# Designing a minibinder against a short chain dehydrogenase

The target is a bacterial short chain dehydrogenase.

Target sequence: MDYRELFSLRDRTALVVGAGSGIGREAAAALAARGGGSIIGFSSIRASTVEAGQGVYAASKAGLVQLIRTAAAEFGPSRVRVNAIAPGVVEKPLTAQIKANPDWFRAYANKSALARWSQPEELAGAVVYLASDAASFVTGSVLTVDGGWTAIDGRFDPPA

Starting binder: MKKDFVVRAEDGADKEFMKRLAKGIKKILKEQGDPNADRVYFVDESIPEVDDFSEEPKGEKIKD

The two are predicted to dock like this:
């Protein structure tokens, strides 16, 4: 077996969506008609963790996860896998206000185990994996790509 | 059979994040020599009910 072919997207169709409206019967039927495919929805660590003031955002990202799980159950028999990626903190124009506050920006960076923000391009490897045959038994799943943010308590550093 | 990698920024999605993501996907595929590197699309619209992944997806094909 050539393990590099497992990560190839040759002869694969993938649909990546940033909200829940792209996860539905019409998209799944189109992929099934092409011999199957992969739907990948972008959720957030806010689907499972929160900050004050983020209620609507957190609810929408948690809802996306349940849409992913529901679609996976419904479309799996049609050779359509449906998964979510839950990114941590990502540098992008929408986070410019946080970036303008160096202490806040650094605090968010230090919350993750990798002690930095990610770039949007850094999530691409997870998408390629979930779209590939390397993920052939992965459906209904949430892949966390957050630099360790949700793996740790993070409110207090323990003493050395 | 043509296969496509469609990155859709539907209503409510972070458009800039999704476009940069699409560029990252293309870069990985290109570095791997995967012919699908030329079939990565960014679509800036709500989900069309008639999107059947036709021969040429609606939207912008990602360039280097």

All structures and outcomes here are computed predictions, and none has been measured.

## The binder's strand and flanking helices

Q: What does V6N/I25V/D34N do to the starting binder?

A: It scores far below that baseline, with no reliable placement on the target. Originally, strand residue Val6 pairs its backbone with the target's Ala14 and Val16 and rests against Leu15. Binder Ile25 meets target Ala124 and Val127, while Asp34 hydrogen-bonds to target Ser8 and Leu9. Asparagine may suit the strand poorly, but this step cannot separate the mutations.

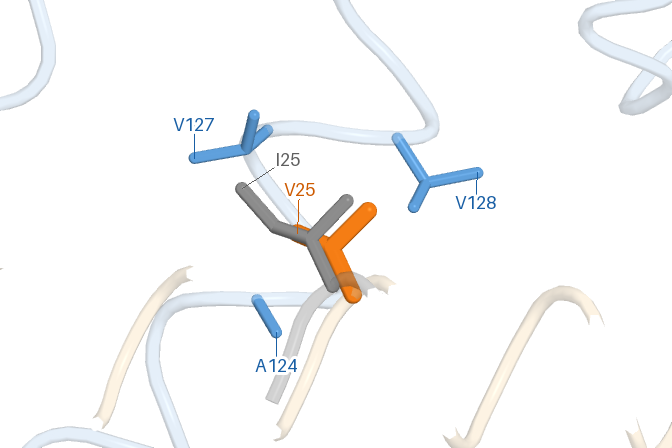
I25V, with the old side chain in gray, the new in orange, and target Ala124, Val127 and Val128 in blue. Each close-up shows one of several predicted models, with close polar atoms joined by dashes; the text follows the consensus of the predictions, so the two can differ.

Q: How about K3L/E10Q/I25V?

A: This is expected to reduce affinity. Loop residue Glu10 hydrogen-bonds to the target backbone at Gly18, Ala19 and Gly22; glutamine keeps the Gly22 bond and adds one to Ser21. Binder Leu3 gives up lysine's bond to target Arg34. Val25 retains isoleucine's partners, so the lost polar contacts seem the likelier cause.

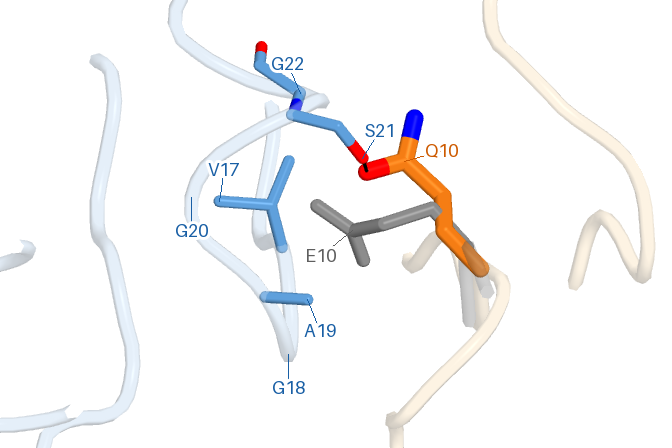
E10Q beside target Val17 through Gly22.

Q: What follows from V7L/L21F/E49D?

A: The design falls far below the baseline, and no dependable complex emerges. Binder Val7 lies against target Val16, and Leu21, in the first helix, nestles among target Phe42, Leu123, Ala124 and Val127. Larger replacements may crowd these sites, while Asp49 keeps a negative charge at a position near target Glu26.

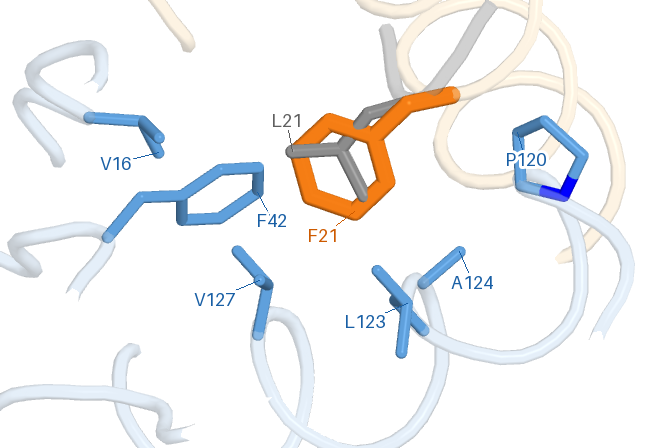
L21F among target Phe42, Leu123, Ala124 and Val127.

Q: And L29D/P35A/F53M?

A: It is expected to reduce affinity sharply, and its position on the target is uncertain. Aspartate puts a charge where binder Leu29 touches target Leu9. Methionine replaces the second helix's Phe53 ring, which covers target Thr13, Leu15, Ala30, Leu31 and Arg34. Either could hurt; binder Pro35 only grazes the target.

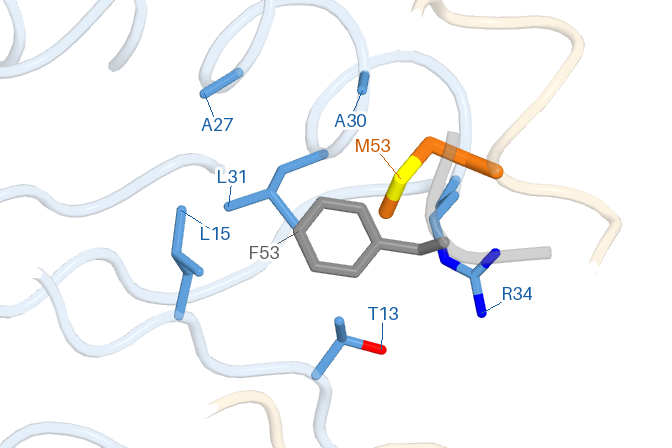
F53M with target Leu15, Ala30, Leu31 and Arg34.

Q: What does E49I do alone?

A: It is expected to enhance affinity and becomes the baseline. Glu49, in the second helix, sits near the target's like-charged Glu26. Isoleucine instead packs against Glu26 and Ala27, probably replacing repulsion with useful nonpolar contact.

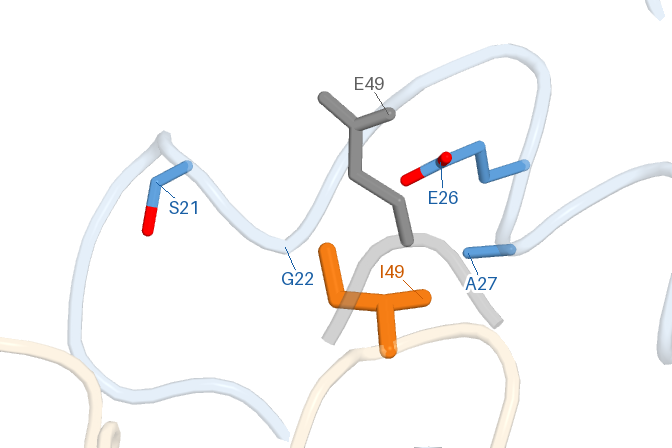
E49I near target Glu26 and Ala27, with the old binder overlaid on the new pose.

Q: Where does L21P land?

A: Far below the baseline. Binder Pro21 touches target Phe42 and Pro120 but loses leucine's reach to Leu123, Ala124 and Val127. Proline may also distort the helix, which would fit neighboring Arg20 losing its hydrogen bond to target Gln119.

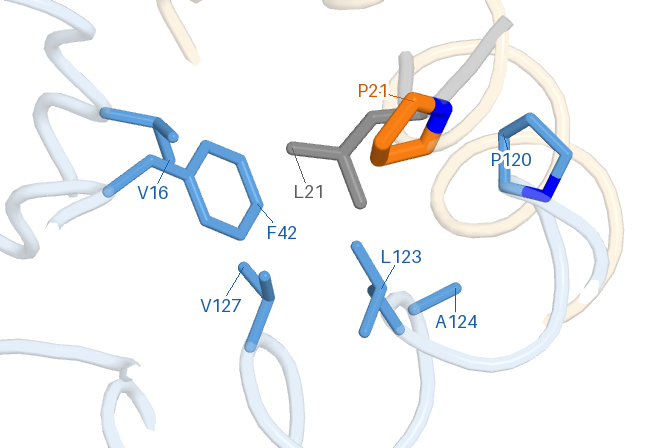
L21P with target Phe42, Pro120, Leu123 and Val127.

## The strand and nearby loops

Q: How does M1E/V6I/D14Q fare?

A: It scores above the baseline, and all three mutations carry forward. Binder Ile6 keeps valine's backbone pairing and contact with target Leu15, as suits another branched, strand-favoring residue. Loop residue Gln14 trades a salt bridge with target Lys92 for a hydrogen bond to Gly18's backbone. Binder Glu1 has no lasting partner. No single mutation can claim the gain.

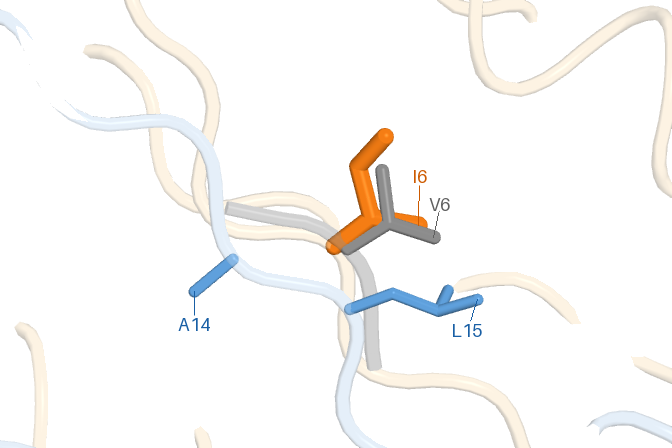
V6I beside target Ala14 and Leu15.

Q: What happens with D4I/V7M/F53K?

A: Affinity is expected to drop. Binder Ile4 keeps its backbone bond to target Ala14 but loses aspartate's salt bridge with Arg34. Lys53 abandons the ring's contacts with target Ala30, Leu31 and Arg34, while Met7 still meets target Val16. Any of the three may contribute.

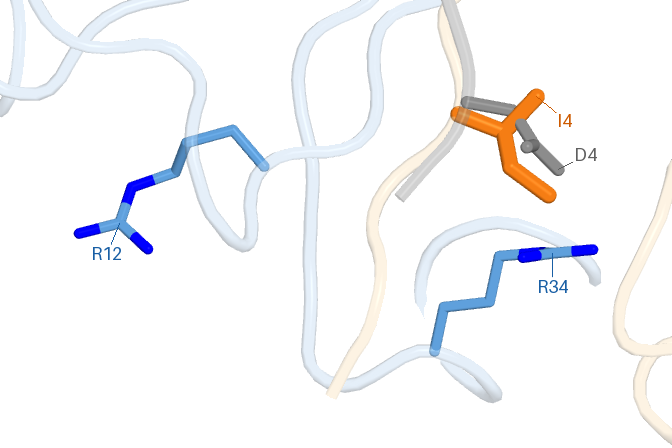
D4I near target Arg12 and Arg34.

Q: What is the effect of N36A?

A: It scores about level with the baseline and is not kept. Binder Asn36's hydrogen bond to target Leu9 gives way to alanine packing there, and binder Arg39 picks up a bond to Leu9's backbone, perhaps compensating.

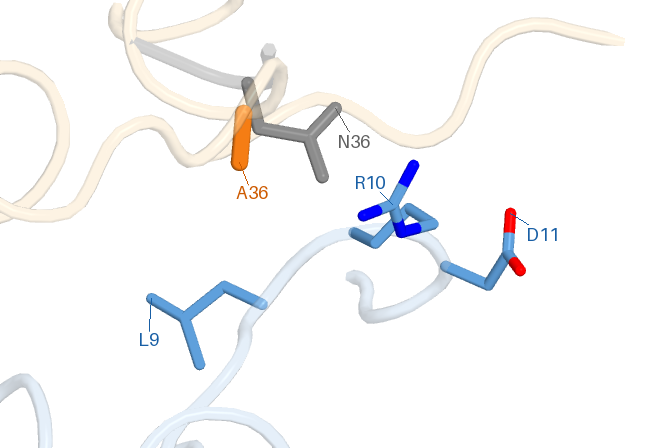
N36A beside target Leu9, Arg10 and Asp11.

Q: What about V7M by itself?

A: It is expected to reduce affinity greatly. Both side chains touch target Val16. Elsewhere, binder Met18 shifts from target Phe42 to Val16. A longer chain at position 7 may disturb nearby packing, but the contacts do not explain why it costs more alone than within D4I/V7M/F53K.

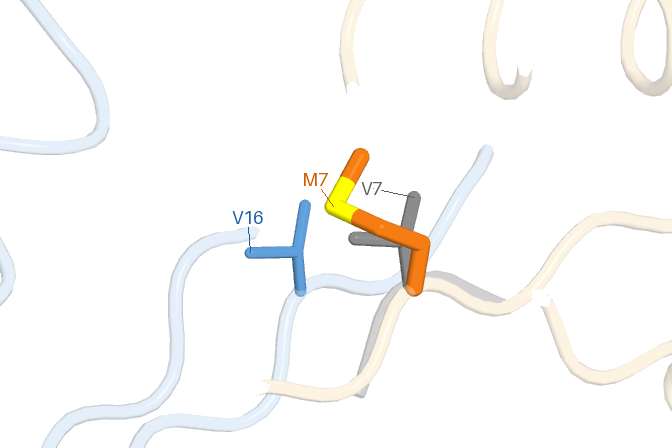
V7M against target Val16.

## Across the first helix and strand

Q: How does Q14D/M18Y/Q32K compare?

A: It is expected to enhance affinity and takes over as the baseline. Restoring binder Asp14 brings back the salt bridge with target Lys92. In the helix, Tyr18 keeps methionine's contact with target Phe42 and also covers Gly18, previously touched by binder Gln14. Lys32 makes no stable contact. The ring and salt bridge may complement each other, though neither is tested alone.

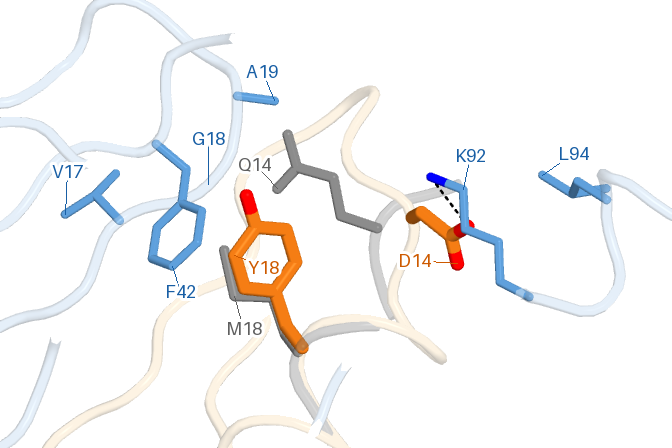
M18Y and Q14D with target Gly18, Phe42 and Lys92.

Q: What comes of I6L/G24R/D34R?

A: It scores below the baseline. Binder Leu6 keeps isoleucine's contacts, Arg24 reaches target Glu121 and Ala124, which glycine only skims, and Arg34 gains a hydrogen bond to target Ser8. These contacts leave the decline unexplained.

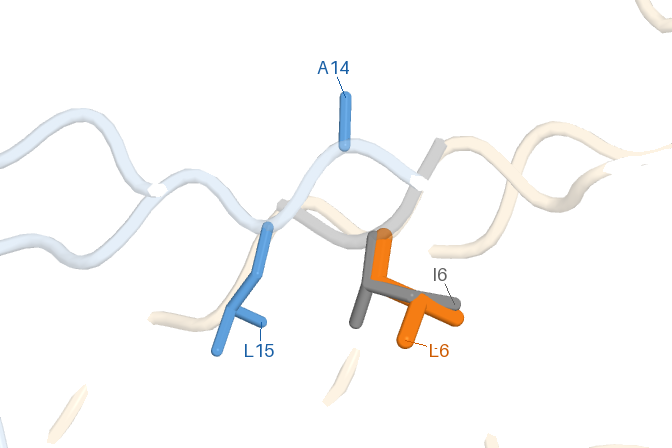
I6L beside target Ala14 and Leu15.

Q: And the single mutation F5L?

A: This is expected to reduce affinity. The strand's Phe5 spans target Ala14 and Ala131, whereas leucine here reaches only Ala14. The ring may bridge the target's strand and helix more reliably.

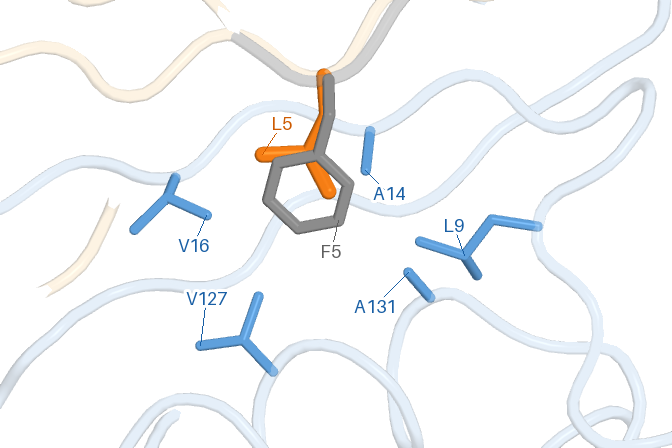
F5L among target Leu9, Ala14, Val127 and Ala131.

Q: Where does A9V/E16K/L29K place?

A: It scores far below the baseline. Binder Val9, like alanine, only brushes target Gly18. Lys16 largely loses glutamate's contact with target Pro93, while Lys29 gains one with target Leu9. Positive charge at position 16 might be unwelcome near target Lys92, but the contacts hardly account for so large a fall.

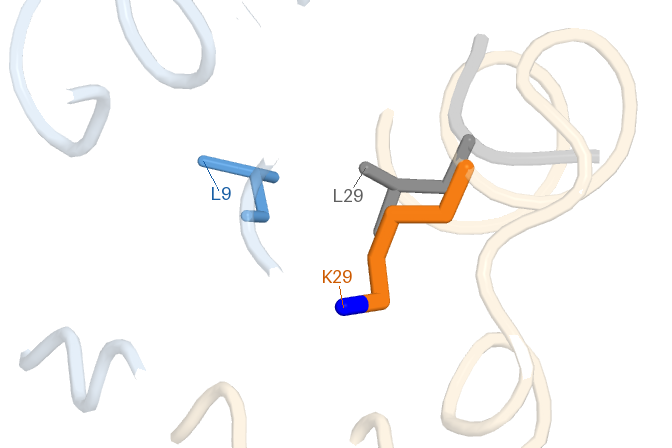
L29K next to target Leu9.

Q: What does D4N/R8L/F17L bring?

A: A large expected reduction in affinity. Binder Asn4 loses the backbone bond to target Ala14, and Leu8 keeps its pairing with target Val16 but not Gly18. In the helix, Leu17 retains target Val90 and Pro120 and adds Lys92, but loses the ring's contacts with Phe42 and Leu123. Both strand and helix losses probably matter.

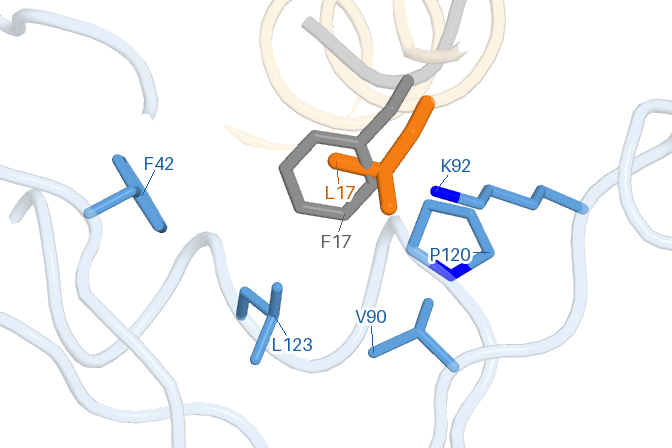
F17L with target Phe42, Val90, Pro120 and Leu123.

Q: How does E1M/F5L/I25A turn out?

A: Predicted affinity is about unchanged, so the baseline stays. Binder position 1 remains peripheral, and Ala25 loses isoleucine's close packing with target Ala124 and Val127. Leu5 lacks the ring's contact with target Ala131 but now reaches Leu9 and Val127 besides Ala14. It may use room freed by alanine, which could explain why F5L is tolerated here.

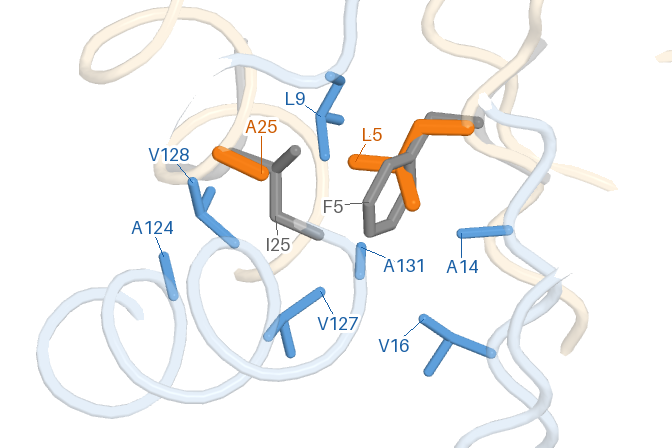
F5L and I25A with target Leu9, Ala14, Ala124 and Val127.

## The whole interface

The best design carries M1E/V6I/M18Y/Q32K/E49I. It scores far above the start, and its interface is predicted with confidence.

Final binder: EKKDFIVRAEDGADKEFYKRLAKGIKKILKEKGDPNADRVYFVDESIPIVDDFSEEPKGEKIKD

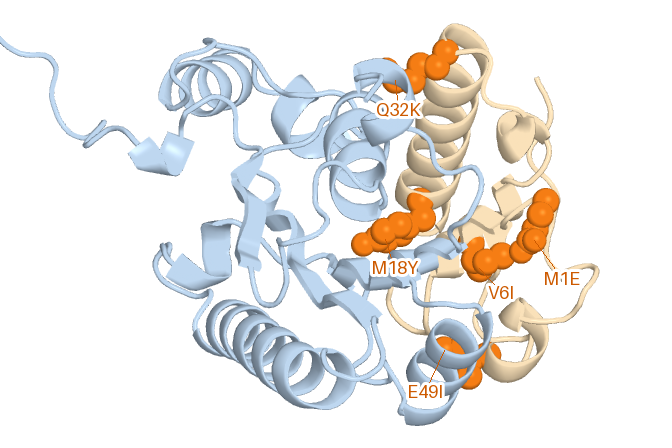
The final complex, with the target in pale blue, the binder in pale orange, and side chains that differ from the start as orange spheres.

The predictions favor a binder strand whose positions 4, 6 and 8 pair with the target backbone at Ala14, Val16 and Gly18. Along it they favor Phe5, isoleucine or valine at 6, and compact Val7. The following loop does best with Glu10 beside target Gly18 and Asp14 facing target Lys92, though neither is tested alone.

On the first helix, the favored face is hydrophobic: aromatic Phe17 and Tyr18, then Leu21, Ile25 and Ile28, covering target Phe42 and the helix from Pro120 to Val128. Binder Arg20 adds a salt bridge to target Glu121. On the second helix, the predictions prefer nonpolar Ile49 by target Ala27 and the Phe53 ring against target Leu31 and Arg34.

They argue most directly against methionine at binder position 7, proline at 21, and glutamate at 49, next to the target's Glu26.